# Nanobody variants against a PAAR domain-containing protein

The target, a PAAR domain-containing protein from Pseudomonadota: MATRYYITLGASTTAGGTVTSASSLLALDGVKVALEGDQVSCPVCGTTGIIGLDGPRLPARHDGRQYALDGDLCLCRCDPPPRLVAVQHLCGQ

The starting nanobody, numbered sequentially along its chain: EVQLVESGGGLVQAGGSLRLSCAASGSTIENRLLRWYRQAPGKQRELVASIYRRDLTRYVDSVKGRFTISRDNAENTLYLQMNSLKPEDTAVYYCWDYGGYYSDKTYWGQGTQVTVSS

Computed backbone of the complex, before any changes:
């Protein structure tokens, strides 16, 4: 299985959105890793979405929420939902 | 090969209730992003409600408190419970399934007509 890199605070989406919260205790070079349910802005539809999980992953959790990975979803009002884009390629699953 | 078939539409008086069903075949709906959309005559198709994974639901403001989206994994069926219906809810209602990581396709049902009379 190809490595899926962690999504960190400030990462972008394929629609130009931005991850605006990161609720885990994991930090990579001082930048926190986001979880399922963290906030993502979307400039295309103008709504704030949340991170939704999509695709294969390991079952690691923080407070019952799984870690966000490259290719996960911005659950805003867009059809289809934009995908998150990892900005670091050192750590993943 | 994914097929979505809506049912449960009809004519109802204002203040009434309907439950729409969307039976899925060709894939399972468990843990998927699913939505209901509607399209009134002469208008663009609009989002009504979404359900993500187990029980995370979102609604447009015009239906909050009146409509409930739900899913039955054993029957592979998506539902929309519509209460306190208004003439403004008159539309063709469509279910929508996001194919996700492997296919990146979206699938639409054929639609079911809901008509709310005053």
């Amino acid at each position: 299985m190809a490595t899926r890199y962690y999504i960190t605070l400030g990462a972008s989406t394929t629609a130009g959105g931005t991850v605006t919260s990161a609720s885990s205790l994991l930090a990579l070079d001082g930048v926190k890793v986001a979880l399922e349910g963290d906030q993502v802005s979307c400039p295309v539809c103008g709504t704030t979405g949340i991170i939704g999980l999509d695709g294969p992953r390991l079952p690691a959790r923080h407070d019952g929420r799984q870690y966000a990975l490259d290719g996960d979803l911005c659950l805003c009002r867009c059809d289809p939902p934009p995908r998150l884009v990892a900005v670091q390629h050192l750590c993943g699953q | 090969e994914v097929q979505l078939v809506e049912s449960g539409g009809g004519l109802v008086q204002a203040g009434g209730s309907l439950r729409l069903s969307c039976a899925a075949s060709g894939s399972t709906i468990e843990n998927r992003l699913l939505r209901w959309y509607r399209q009134a005559p002469g208008k663009q198709r609009e989002l009504v409600a979404s359900i993500y994974r187990r029980d995370l639901t979102r609604y447009v403001d015009s239906v909050k408190g009146r409509f409930t989206i739900s899913r039955d994994n054993a029957e592979n069926t998506l539902y929309l419970q519509m209460n306190s219906l208004k003439p403004e809810d008159t539309a063709v209602y469509y279910c929508w399934d996001y194919g996700g990581y492997y296919s990146d396709k979206t699938y639409w049902g054929q639609g079911t007509q809901v008509t709310v009379s005053s």

All structures and binding outcomes here come from prediction rather than experiment.

1. If the Y52F/R53G variant were made, would it lose grip on the target? No, its predicted grip tightens greatly. Binder Phe52 gives up tyrosine's hydrogen bond to the target's Leu53 backbone, but still rests against target Gly52 and Leu75 and adds Leu73. Removing binder Arg53 ends a salt bridge with target Glu36. Elsewhere, binder Arg58 and Tyr101 gain contacts with target Thr48 and Arg4, respectively. Better nonpolar packing may outweigh the polar losses, though neither edit is tested alone. This becomes the best design so far.

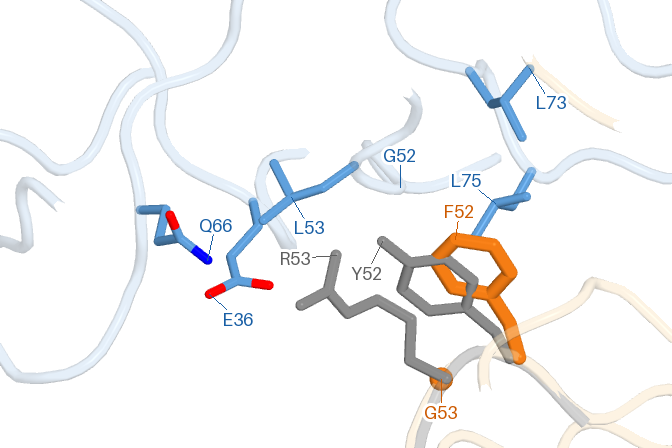
Y52F/R53G near target Glu36, Leu73 and Leu75, with old side chains gray, new ones orange and target residues blue. Each close-up shows one of several predicted models, with close polar atoms joined by dashes; the description keeps to bonds found in a majority of the models.

2. How is the thermodynamic favourability of binding affected by R35H/G100Q/T106R? It is predicted to fall sharply, and the binder cannot be reliably placed. Binder Arg35 hydrogen-bonds to the backbone of target Cys76 and Cys78, which histidine may be too short to reach. Replacing binder Gly100 could also disturb its backbone bond to target Arg83. The edits are dropped.

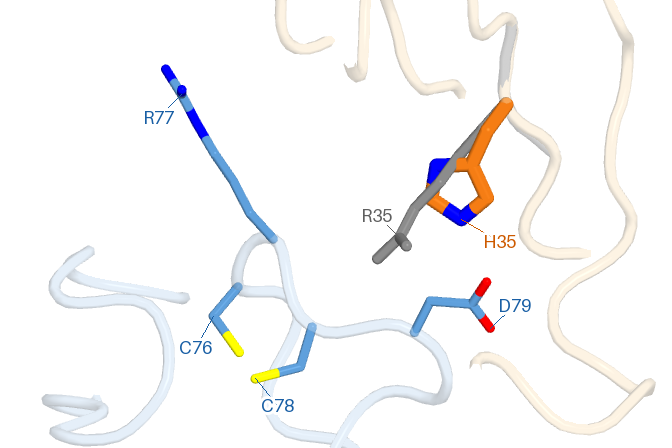
R35H laid onto the earlier design's pose, near target Cys76 and Cys78.

3. Is the R35E/Y98T/D104N variant predicted to bind the target more strongly? No, it appears to bind far more weakly, with no trustworthy bound structure. In the binder, Glu35 cannot donate arginine's hydrogen bonds, Thr98 lacks the ring that covers target Leu73, Pro80 and Pro81, and Asn104 lacks the charge that pairs with target Arg83. Any of these could be responsible.

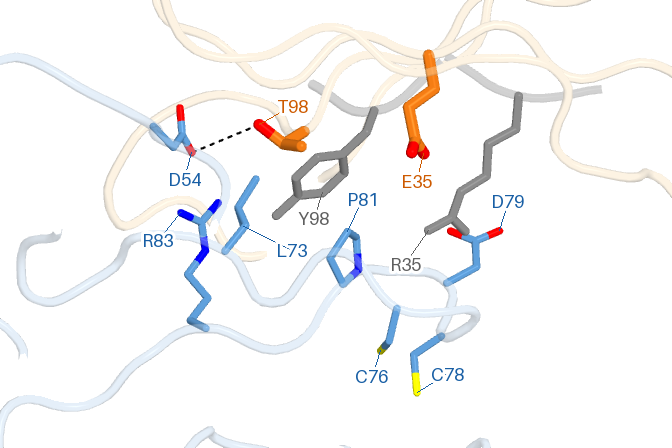
Y98T and R35E with target Leu73, Cys76, Cys78, Pro81 and Arg83.

4. Would the R35N/F52I/L56V variant lose grip on the target? Yes, its modelled grip loosens greatly, and its position becomes uncertain. Binder Asn35 is much shorter than arginine, Ile52 removes the flat ring beside target Gly52, Leu73 and Leu75, and Val56 offers less reach toward target Ile50. Their effects cannot be separated.

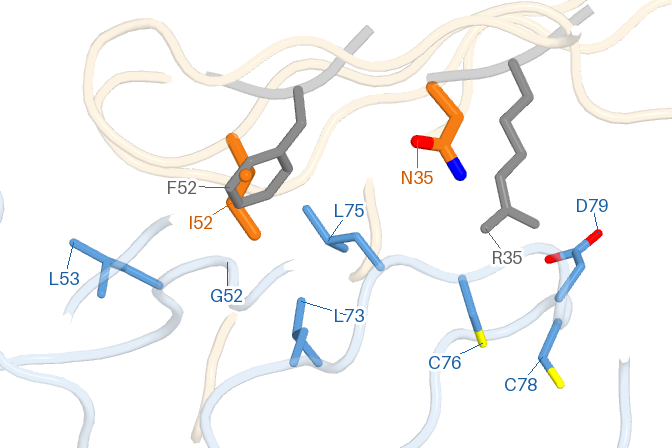
F52I and R35N with target Gly52, Leu73, Leu75, Cys76 and Cys78.

5. How does E30S/F52Y affect the favourability of binding? It goes down steeply in the prediction. Binder position 30 makes no lasting target contact either way. Binder Tyr52 hydrogen-bonds to target Glu36 and the Leu53 backbone but leaves Leu73, while binder Arg58 loses its bond to the target's Leu75 backbone. The new hydrogen bonds may not repay those losses, and Phe52 stays.

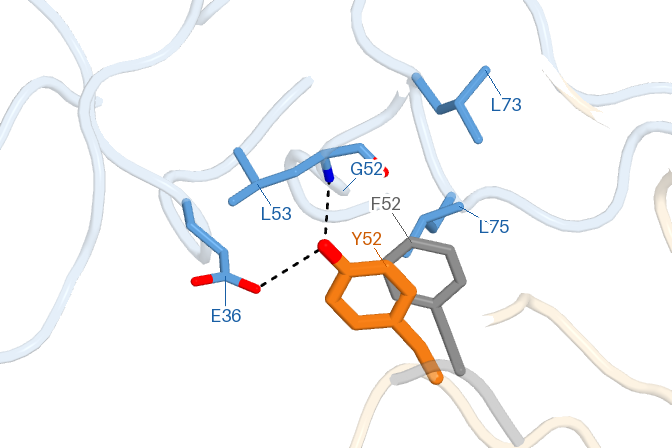
F52Y with target Glu36, Leu53, Leu73 and Leu75.

6. Is the F52V/W96H/Y101N variant predicted to bind more strongly? No, it appears much weaker and sits differently on the target. Binder Val52 retains only target Leu75, binder His96 loses tryptophan's hold on target Asp79, and binder Asn101 merely brushes target Asp54, where tyrosine lay along Arg4 and Asp54 to Pro56. Binder Arg35 trades its backbone bonds for a salt bridge with target Asp79. The large rings probably help seat the binder.

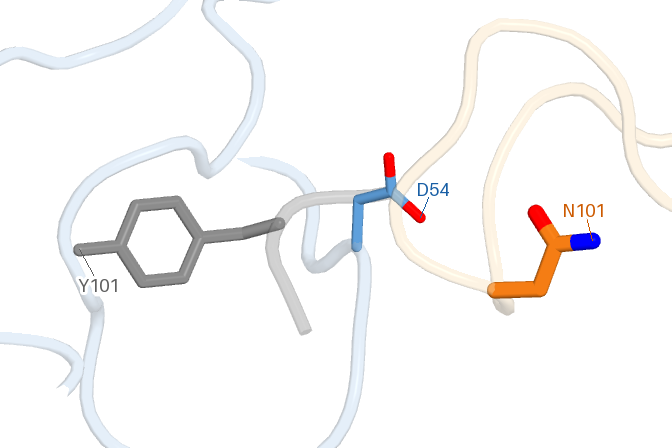
Y101N beside target Asp54, with the old binder laid onto the new pose.

7. If the T28D/F52Y variant were made, would it lose grip? Yes, its grip is expected to loosen greatly. Binder position 28 has no stable target contact before or after, and binder Tyr52 again exchanges target Leu73 for Glu36 and Leu53. This time binder Tyr98 slips off target Pro80, and binder Asp104 loses its salt bridge with target Arg83. Together with variant 5, this suggests that the hydroxyl at 52 is costly in this setting.

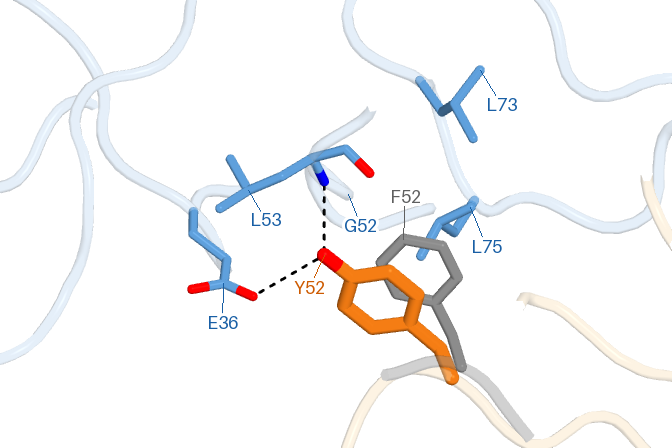
F52Y among target Glu36, Gly52, Leu53, Leu73 and Leu75.

8. How is the favourability of binding affected by T28D/F52Y/Y98F? It is predicted to go up. Only Y98F distinguishes this from variant 7, so that edit accounts for the reversal. Binder Phe98 loses the hydrogen bond to target Arg83 but lies against Leu73, Pro80 and Pro81, a nonpolar patch that may prefer a ring without a hydroxyl.

Nearby, the backbones of binder Tyr102 and Ser103 gain bonds to target Asp54 and Arg83, respectively, while binder Gly100 loses its bond and Tyr101 some packing. All three edits pass into the best design so far.

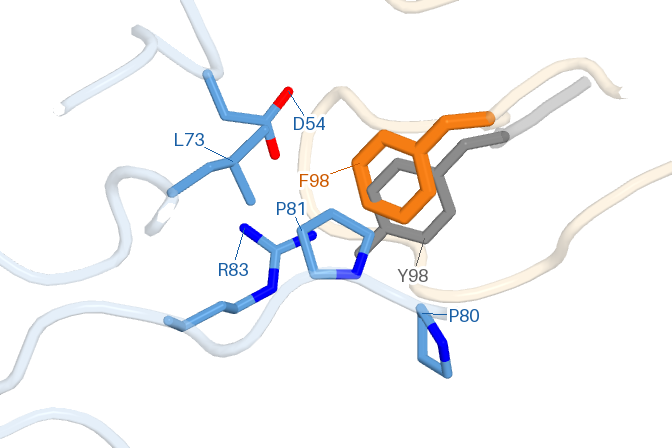
Y98F with target Leu73, Pro80, Pro81 and Arg83.

9. Is the R35E/Y52R/R58L variant predicted to bind more strongly? No, it appears far weaker, and no dependable complex emerges. The binder loses both Arg35 and Arg58, the latter a hydrogen-bond donor to the backbone of target Thr48 and Leu75. A flexible, charged Arg52 is probably also a poor substitute for the ring against target Gly52 and Leu75.

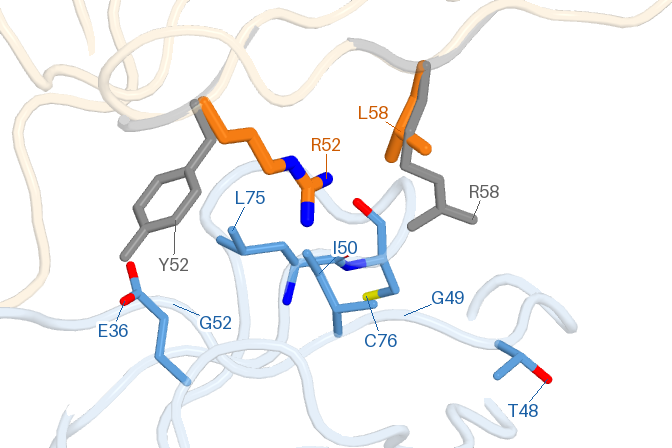
Y52R and R58L laid onto the earlier design's pose, near target Glu36, Thr48 and Leu75.

10. Would the L33M/W96G/F98Y variant lose grip on the target? Yes, its computed grip weakens greatly, leaving its placement unclear. Binder Leu33, Trp96 and Phe98 all meet target Pro81, so the edits converge on one patch. Glycine strips away the ring that also bonds to target Asp79, and Tyr98 restores the pairing with Tyr52 that fares badly in variant 7. Methionine's share is unknown.

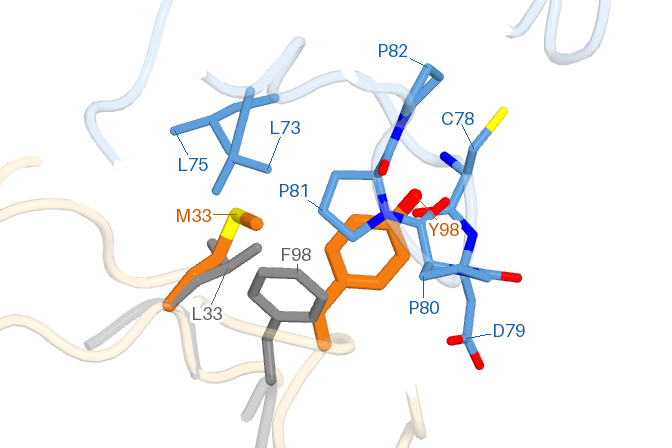
F98Y and L33M laid onto the earlier design's pose, near target Leu73, Leu75 and Pro81.

11. What does Y52F/W96R/Y102R do to the favourability of binding? It drops sharply in the model, with no convincing bound arrangement. Binder Phe52 is well tolerated in variant 1, so suspicion falls on the arginines. They replace binder Trp96, against target Asp79 and Pro81, and binder Tyr102, against target Gly55 and Arg4, where like charges could repel.

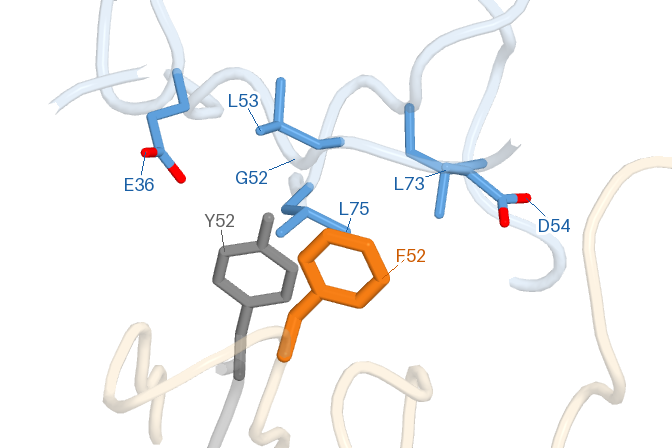
Y52F with target Glu36, Gly52, Leu73 and Leu75.

12. Is the G53R/R58E variant predicted to bind more strongly? No, it appears comparable. Binder Arg53 forms a salt bridge with target Glu36, but binder Tyr52 loses contact with that residue. Binder Glu58 pairs with target Arg77 in place of arginine's bonds to the Thr48 and Leu75 backbone. Gains and losses may cancel, and neither edit is kept.

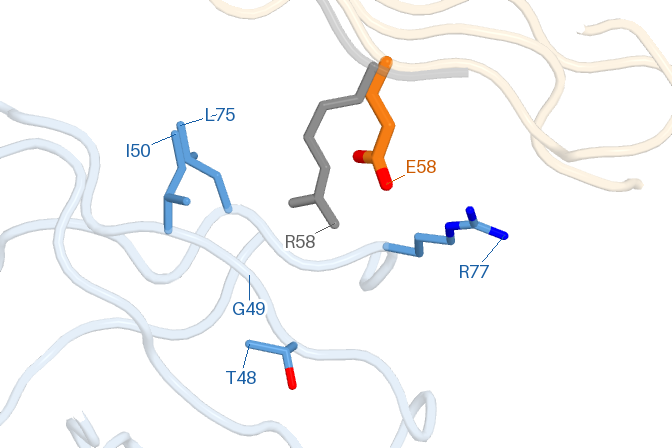
R58E with target Thr48, Leu75 and Arg77.

13. If the N31G/L56V/Y102F variant were made, would it lose grip? No, its grip is predicted to tighten. Binder position 31 still has no regular contact with the target, and binder Val56 only grazes target Ile50, which leucine rested against. Binder Phe102 keeps tyrosine's contacts with target Arg4 and Gly55 and its backbone bond to Asp54. The contacts do not explain the gain. This becomes the best design so far.

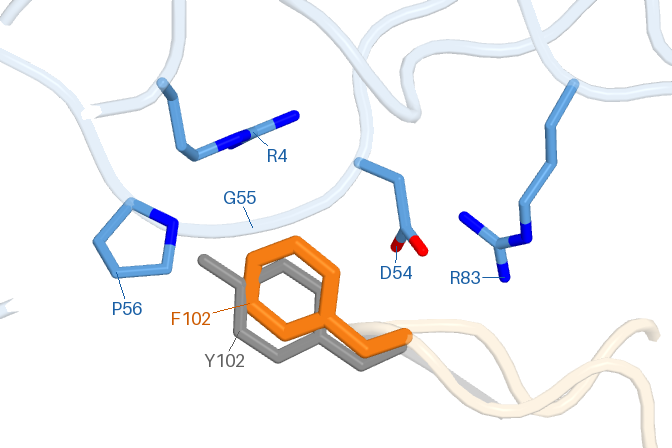
Y102F with target Arg4, Asp54 and Gly55.

14. How is the favourability of binding affected by V56L/F98Y/F102Y? It is computed to fall a long way. Binder Leu56 regains target Ile50, but binder Tyr102 moves from target Arg4, Asp54 and Gly55 to Pro56. Binder Tyr98 trades target Pro80 for Asp54 and hydrogen-bonds to Arg83, which loses its links to binder Ser103 and Asp104. The echo of variant 7 suggests that the hydroxyl at 98 disrupts better interactions, although it is not isolated here.

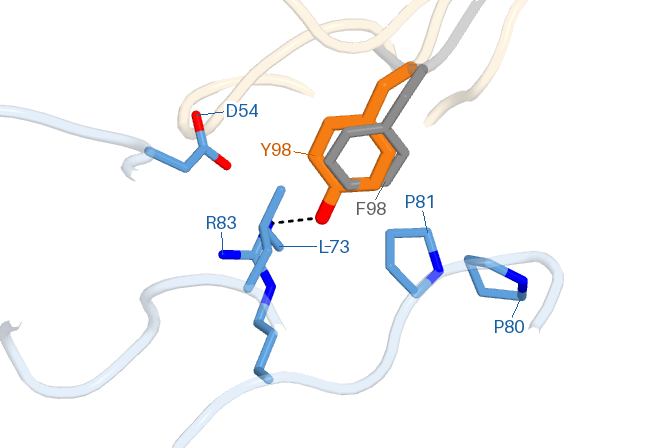
F98Y with target Asp54, Pro80 and Arg83.

15. Is the R58S/F98E/F102W variant predicted to bind more strongly? No, it appears to bind much more weakly, with no reliable placement. Binder Glu98 would bring a charge to the nonpolar patch of target Leu73, Pro80 and Pro81, a plausible cause. Binder Ser58 may also fall short of the target backbone, and Trp102 may crowd target Arg4 and Gly55.

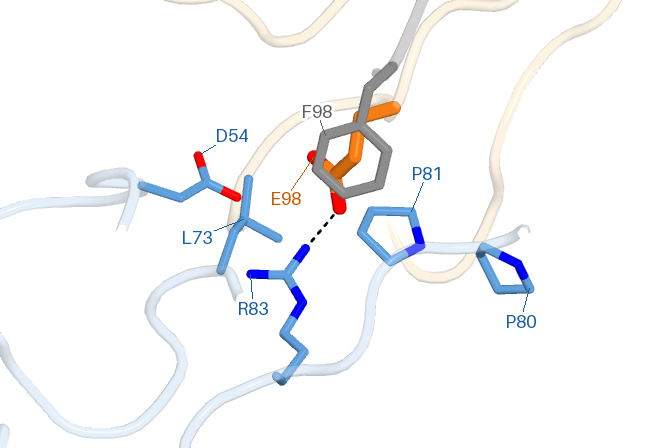
F98E with target Leu73, Pro80 and Pro81.

16. Would the L33F/F102N/T106Y variant lose grip on the target? Yes, its predicted grip loosens greatly, and how it would sit is uncertain. Bulky rings may not fit where binder Leu33 meets target Leu75 and Pro81, or where binder Thr106 meets target Pro80. Binder Asn102 also gives up the ring beside target Arg4.

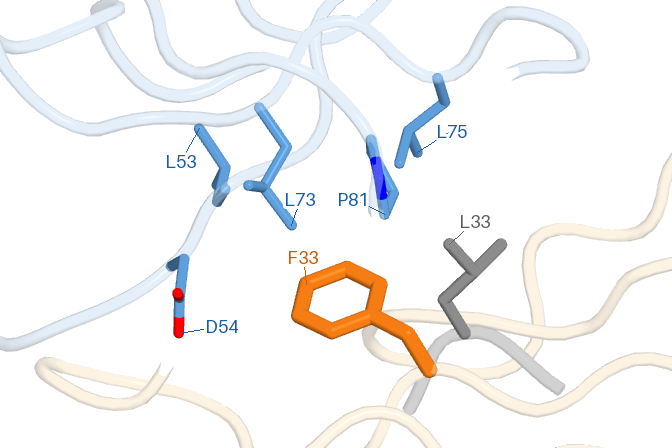
L33F with target Leu73, Leu75 and Pro81.

The best design overall is variant 13, which carries T28D/N31G/R53G/L56V/Y98F/Y102F and is predicted to bind far better than the start, with a confidently modelled interface: EVQLVESGGGLVQAGGSLRLSCAASGSDIEGRLLRWYRQAPGKQRELVASIYGRDVTRYVDSVKGRFTISRDNAENTLYLQMNSLKPEDTAVYYCWDFGGYFSDKTYWGQGTQVTVSS

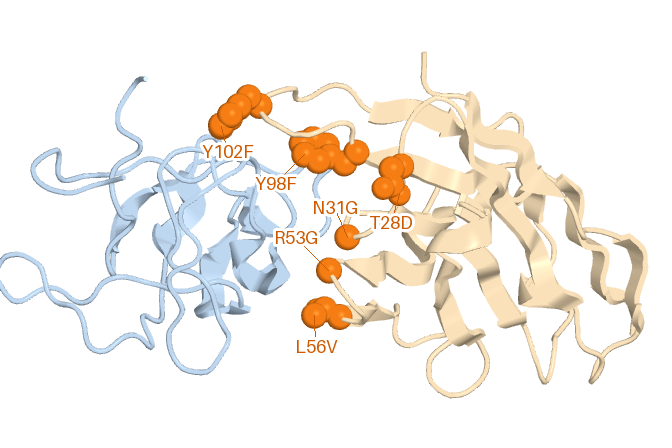
The final complex, with the target pale blue, the binder pale orange and side chains that differ from the start as orange spheres.

The predictions favour a binder that covers the target's Leu73, Leu75, Pro80 and Pro81 with nonpolar side chains: Leu33, Trp96, Phe98 and an aromatic ring at 52. Binder Tyr52, which also bonds to target Glu36, fares much better alongside Phe98 than Tyr98. Rings at binder positions 101 and 102 cover target Arg4, Gly55 and Pro56 while their backbones bond to Asp54.

Among polar contacts, the predictions favour binder Arg35 reaching the backbone of target Cys76 and Cys78, and binder Asp104 pairing with target Arg83. Binder Arg58 also bonds to the target backbone, though glutamate there is comparable when accompanied by Arg53. Variants that replace Arg35 or Trp96, or swap interface rings for small or charged side chains, all fare poorly, so such edits look best avoided, with the caution that each is tested only in combination.